The binder covers a mostly helical surface on the target, a resolvase/invertase-type recombinase catalytic domain-containing protein from Pseudomonadota. Leucine, isoleucine and alanine side chains share this surface with acidic and basic ones.

Target sequence: MSTAMIALYARVSSEQQSKRGTIDSQIAALKERISADGAQIVDDMCFIDAGVSGATLIRPQLERLRDCAALGADQLYILSPDRLARKYAHQALLMEEFSGCGVHVVFLNHAIGIRRRKSLCYCRCRA

Starting binder, a 64-residue minibinder: SMLRRLRFLKYMVKKWRREKNAKAYLEVFRELLEEYAKYADSPEERKILKDIEKSVREMEKELQ

Folding the sequences together gives this model.
Amino acid sequence: MSTAMIALYARVSSEQQSKRGTIDSQIAALKERISADGAQIVDDMCFIDAGVSGATLIRPQLERLRDCAALGADQLYILSPDRLARKYAHQALLMEEFSGCGVHVVFLNHAIGIRRRKSLCYCRCRA
Amino acid sequence: SMLRRLRFLKYMVKKWRREKNAKAYLEVFRELLEEYAKYADSPEERKILKDIEKSVREMEKELQ
């Protein structure tokens, strides 16, 4: 196997995009964590849906990310589960897809995850 | 691509149909089915969509 393929996904809603610095702060936090973990990421593996609702799974960069994961991404960095999708059921489907592709998802924060669902809140496991 | 998304959804309906949390997953399948129906436009995509619709309705009956 060659060098591990690292990806990040960032998303802000249209309401969040109107606030200064929201998407840039998210990207900076993700890149800082990737660097702290001793990994490198190239610009082509940064998937950013600015001004996009988390209520639907059909989003431009999320679609690209899902295709890229099928081709061999190794790790995916996301700020928190709600950046991946607003609904738990959508989060669960995407997590199953990524797991099936061999992608390990790293959440920087998981405070917004479904508190009643132990498996989602358990994503902090490596800390 | 839409074809890949439809194939994955078809697979997931079969996989999660008998799961303990099938009722919660049914909501996901229904929402995605409605969303993908807006974009499916080839004969193959429409065929897979109909297969998924049938499987989802069967799942609905089993859970009611």

From the binder's first helix, R4 and R5 reach target D67, while F8, M12, K15 and W16 lie along target L93, E96 and E97. Its second helix meets target A89, H90 and K87, along with the loop carrying L57 and I58.

All structures and outcomes here are computer predictions of binding, with nothing measured at the bench. Each step mutates the parent, the best design so far, and is compared with it.

## Step 1: Positions 31, 35 and 36

With E31Q, E35R and Y36R, computed binding goes down sharply. In the parent, binder E31 forms a salt bridge with target K87, and binder E35 and Y36 rest on target I58. The variant has no reliable placement, but losing the bridge and putting arginines against a hydrophobic residue are both plausible costs. The parent stays.

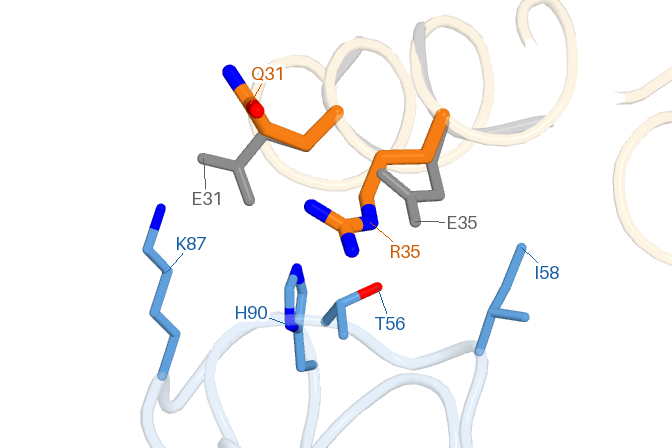
E35R and E31Q overlaid on the parent's pose, with old side chains in gray, new ones in orange and target T56, I58, K87 and H90 in blue. Each close-up shows one of several predicted models, with close polar atoms joined by dashes; the discussion ignores those that don't recur across predictions.

## Step 2: Positions 24 and 42

A24R with S42D scores about level with the parent. Binder R24 only grazes target Y88 and A89, much as the alanine grazes A89, and binder position 42 makes no lasting contact either way. Neither mutation is kept.

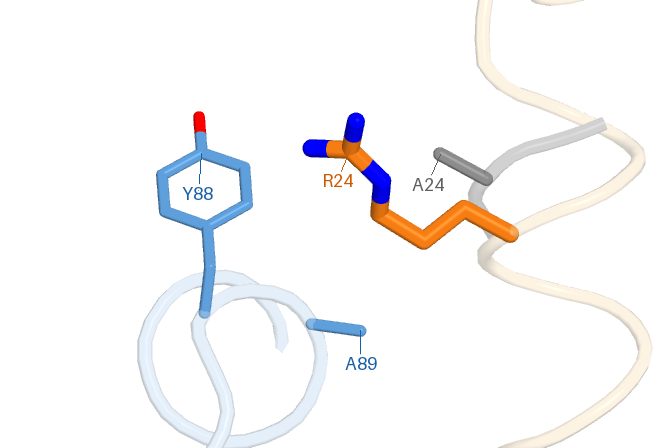
A24R beside target Y88 and A89.

## Step 3: Positions 5, 16 and 31

R5Y, W16H and E31Q come out behind in the prediction and are dropped. They remove the charges that pair binder R5 with target E63 and D67, and binder E31 with target K87, while shrinking the ring over target L93. The lost pairings may matter, though the variant's position is too uncertain to tell.

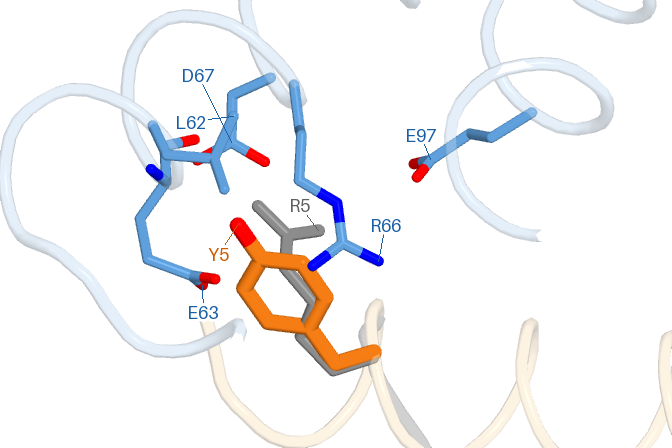
R5Y overlaid on the parent's pose near target E63, R66 and D67.

## Step 4: Positions 4, 5 and 39

The modelled interface deteriorates greatly with R4I, R5I and Y39F, so the parent stands. No dependable binding mode emerges. Isoleucines cannot replace the binder arginines' salt bridges to target E63 and D67, which seems a larger disturbance than removing the hydroxyl from binder Y39 at target I58.

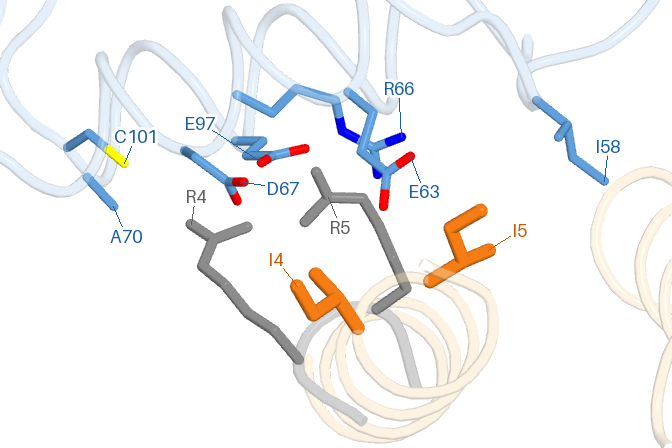
R5I and R4I with target E63, R66, D67 and A70.

## Step 5: Positions 16 and 24

W16T and A24M come out ahead in the prediction. Binder M24 lies against target Y88, which the alanine does not reach, while binder T16 gives up the tryptophan's packing on target L93 and E96. Binder F8 and K15 now pack against target E96, and the backbone of binder S1 hydrogen-bonds to target D67, though binder R5 loses its packing on target E63.

A flexible nonpolar chain suits an aromatic neighbor, and removing the tryptophan may let the first helix settle. Either could account for the gain, and both mutations enter the parent.

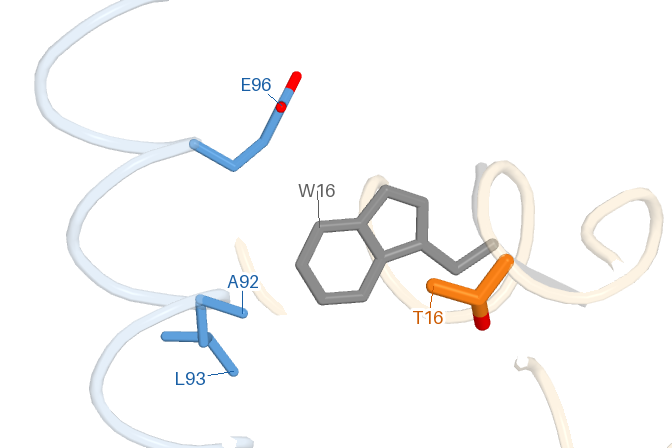
W16T opposite target A92, L93 and E96.

## Step 6: Positions 5, 15 and 31

R5Q, K15Y and E31W are predicted to destabilize the complex severely and are discarded. Each removes a charge used in the parent: binder R5 pairs with target E63 and D67, binder K15 with target E96, and binder E31 with target K87. Their combined loss may be why the variant cannot be placed reliably.

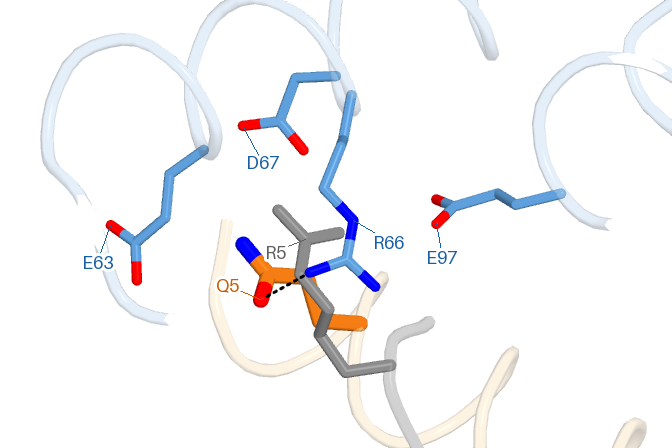
R5Q among target E63, R66, D67 and E97.

## Step 7: Positions 11 and 36

Y11N with Y36D scores far below the parent, which is retained. Binder Y11 only brushes target E96, and binder Y36 only brushes target I58 and R66. These light contacts do not explain so large a drop, and the variant offers no trustworthy structure to inspect.

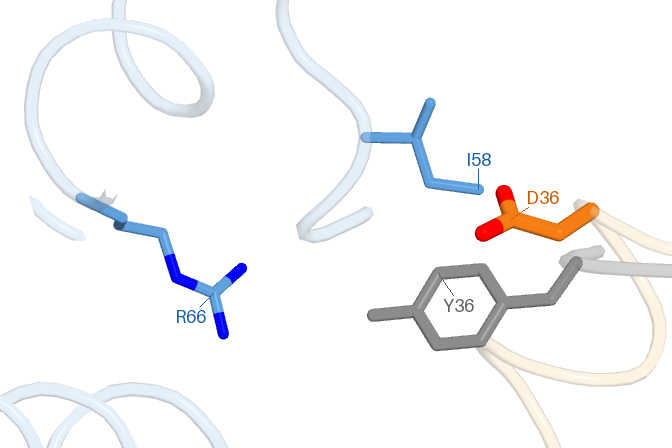
Y36D next to target I58 and R66.

## Step 8: Positions 4 and 27

Computed binding goes down steeply with R4W and E27Y, and neither is kept. In the parent, binder R4 pairs with target D67 and leans on A70, while binder E27 sits just within reach of target K87. The variant's placement is unresolved, but bulky neutral rings probably suit these charged neighbors poorly.

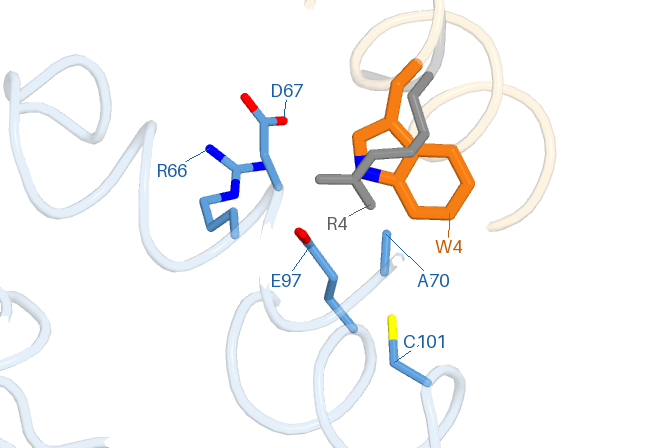
R4W near target R66, D67, A70 and E97.

## Step 9: Positions 4, 5 and 28

R4H, R5K and V28E come out far behind in the prediction, leaving the parent unchanged. Lysine keeps the charge of binder R5 but lacks its branched hydrogen-bonding group, and histidine is mostly neutral. V28E puts a charge where the binder's valine fits against target A89 and H90. With no clear binding mode, any of these could be responsible.

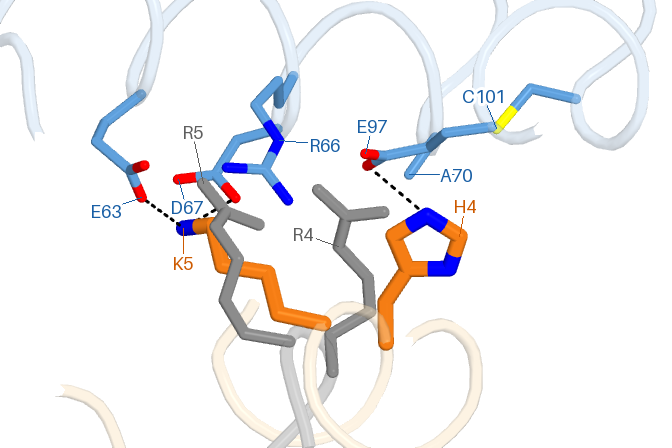
R5K and R4H with target E63, R66, D67 and A70.

## Step 10: Positions 20 and 32

The modelled interface improves greatly with K20P and L32Y. Where binder L32 rests only on target L57, the tyrosine also reaches target I58, H90 and L93 and hydrogen-bonds to H90. Binder Y11, Y25 and F29 gain packing on target E96, A89 and L93, respectively. Some contacts lapse, including binder K15's salt bridge to target E96 and binder E31's hydrogen bond to target H90.

A ring with a polar tip plausibly suits this mix of aliphatic side chains and histidine. Binder P20 makes no lasting target contact but may stiffen its loop, so the credit cannot be divided. Both are carried forward.

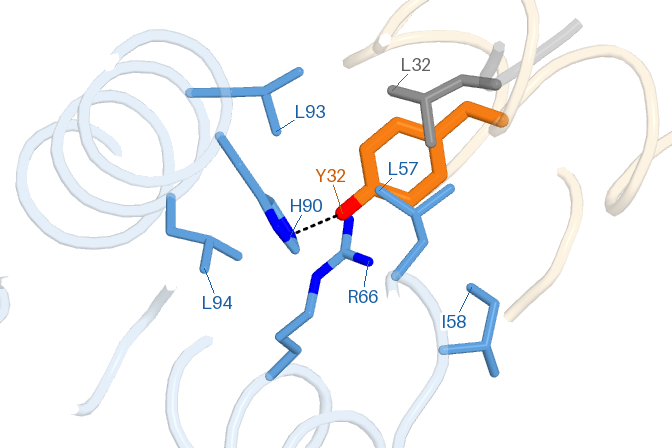
L32Y among target L57, I58, H90 and L93.

## Step 11: Positions 8 and 32

F8L with Y32I scores far below the new parent and is set aside. Binder F8 spans target L93, E96 and E97 in the parent, and isoleucine cannot reproduce binder Y32's hydrogen bond to target H90. The smaller side chains probably cover less surface, although the variant has no reliable placement to confirm it.

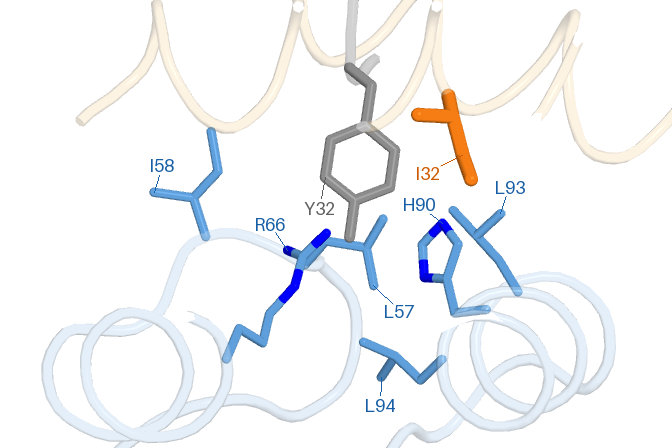
Y32I with target L57, I58, H90 and L93.

## Step 12: Positions 12 and 32

M12A and Y32L are predicted to destabilize the complex greatly, so the parent stays. Back as leucine, binder position 32 keeps only target L57 and loses the hydrogen bond to H90. Binder A12 merely skims target L93, where methionine presses on L93 and E96. Binder F8 also loses its packing on target L93, and binder R4 its salt bridge to target E97. This step alone cannot separate the mutations.

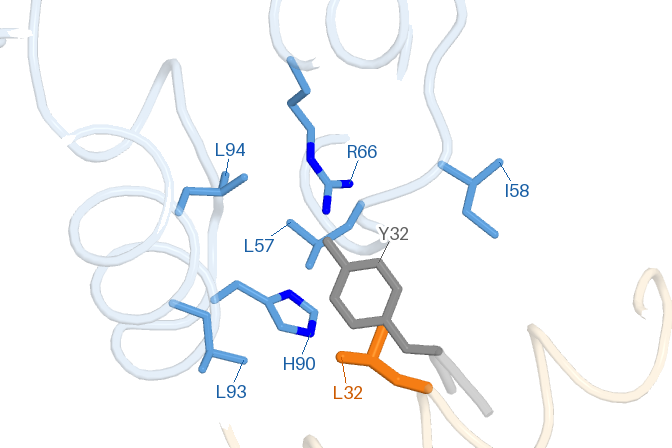
Y32L facing target L57, I58, H90 and L93.

## Step 13: Positions 12, 23 and 30

Computed binding goes up with M12A, K23E and R30Y, and all three join the parent. Binder A12 again hardly reaches target L93, but binder Y25 and V28 now close against it. Binder Y32 loses packing on target H90 and L93 while keeping its hydrogen bond.

Binder E23 and Y30 make no persistent target contact, so the source of the gain is unclear. Since M12A is tolerated here, Y32L looks the likelier cause of the drop in step 12.

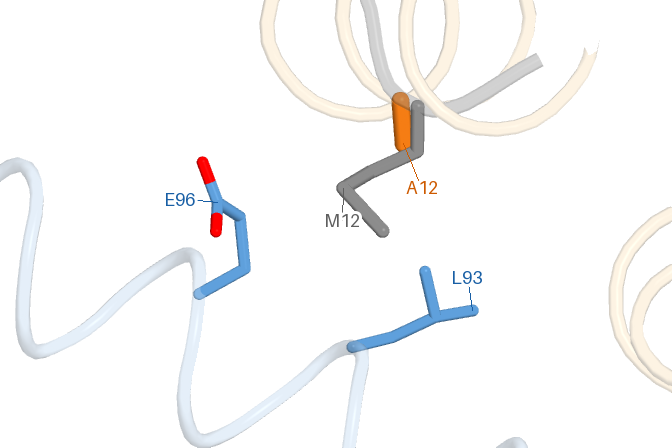
M12A beside target L93 and E96.

## Step 14: Positions 25 and 29

With Y25R and F29R, the modelled interface deteriorates sharply, and the parent is kept. Its Y25 covers target A89, A92 and L93, and its F29 also meets L93. The variant finds no convincing position, consistent with charged side chains being a poor match for this nonpolar patch.

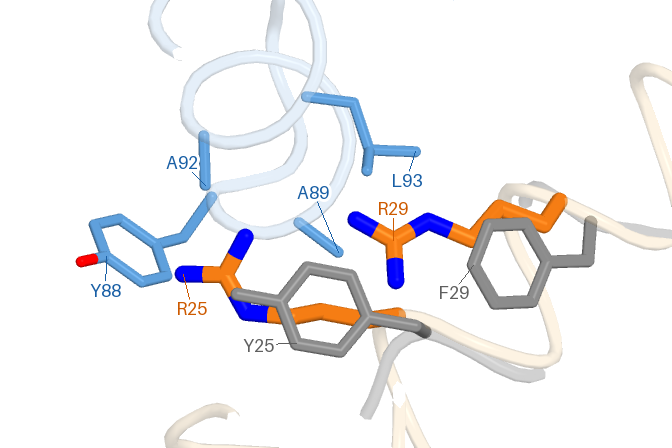
Y25R and F29R overlaid on the parent's pose by target Y88, A89, A92 and L93.

## Step 15: Positions 4 and 5

R4K and R5Q fall far behind in the prediction and are dropped. In the parent, binder R4 bridges to target D67 and E97, and binder R5 to target E63 and D67; both also hydrogen-bond to the target backbone. The variant's contacts are uncertain, but a lysine and a neutral amide appear unable to sustain that network.

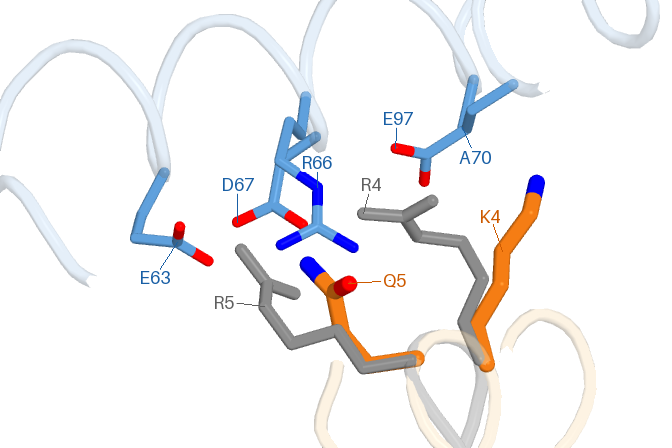
R4K and R5Q overlaid on the parent's pose near target E63, R66, D67 and E97.

## Step 16: Positions 1 and 25

S1Q with Y25S scores far below the parent and is not adopted. Binder position 1 grazes target D67 either way. Binder S25, however, only brushes target A89, abandoning the tyrosine's coverage of A89, A92 and L93. The missing ring is the likelier cause, despite renewed packing of binder R5 on target R66 and binder Y32 on target H90.

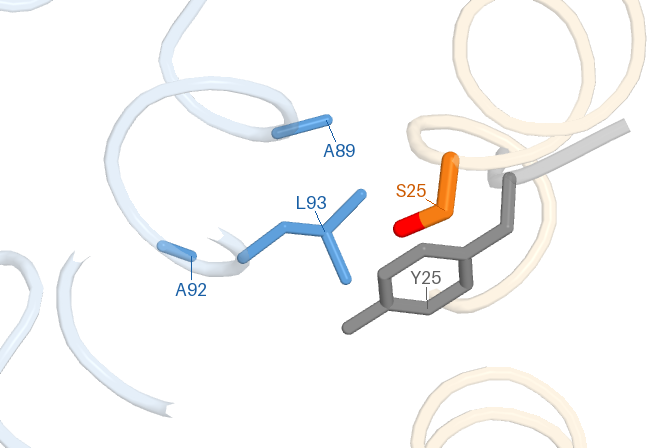
Y25S opposite target A89, A92 and L93.

## Step 17: Positions 25 and 32

Y25E and Y32R are predicted to destabilize the complex strongly, and the parent remains. Charges replace the binder rings that rest on target A89, A92, L93 and L57. No reliable arrangement emerges, perhaps because burying charge against these residues is costly.

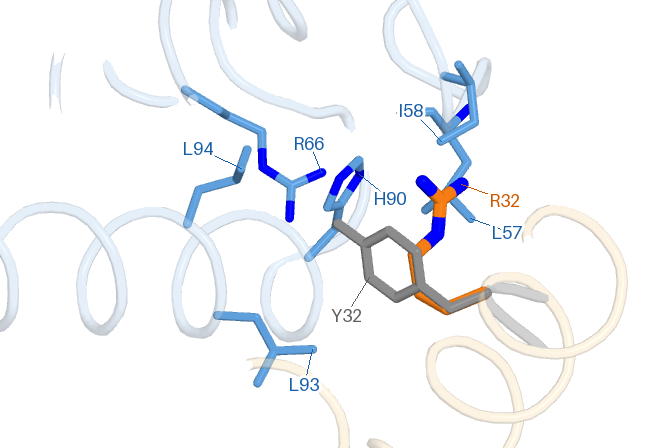
Y32R overlaid on the parent's pose among target L57, I58, H90 and L93.

## Step 18: Positions 4, 31 and 35

Computed binding goes down a long way with R4V, E31H and E35R, and none is kept. Valine cannot form binder R4's salt bridges, histidine removes an acidic partner of target K87, and arginine reverses the charge beside target I58. The variant's placement is doubtful, so each mutation's share is unknown.

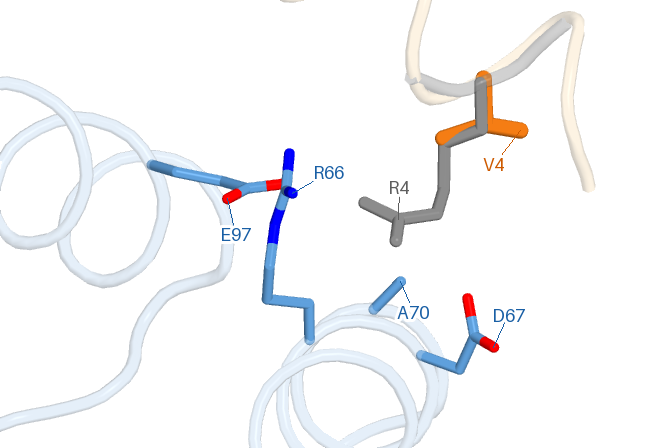
R4V overlaid on the parent's pose near target R66, D67, A70 and E97.

## The resulting design

The best design is the one from step 13, which comes out far ahead of the start in the prediction and has a confidently modelled interface. It carries M12A, W16T, K20P, K23E, A24M, R30Y and L32Y.

Final binder: SMLRRLRFLKYAVKKTRREPNAEMYLEVFYEYLEEYAKYADSPEERKILKDIEKSVREMEKELQ

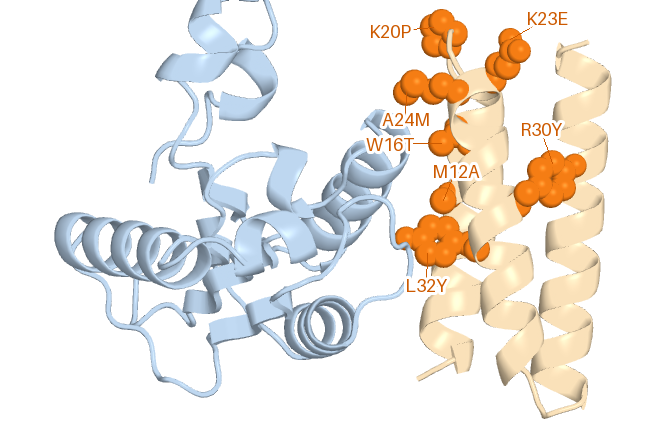
The whole final complex, with the target in pale blue, the binder in pale orange and side chains that differ from the start as orange spheres.

Because every step changes several residues, preferences at single positions are inferences. The predictions favor aromatic and nonpolar cover around target A89, A92 and L93, supplied by binder F8, Y25, V28 and F29, with binder M24 extending to target Y88. At binder position 32 they favor tyrosine, which can both rest on target L57 and hydrogen-bond to H90. Binder positions 12 and 16 can be small.

Around this center, the predictions favor complementary charges: arginines at binder positions 4 and 5 for target E63, D67 and E97, lysine at 15 for target E96, and glutamates at 27 and 31 for target K87. They argue against replacing the arginine pair, shrinking the rings at binder positions 8, 25 and 32, or placing charge on the target's nonpolar patch.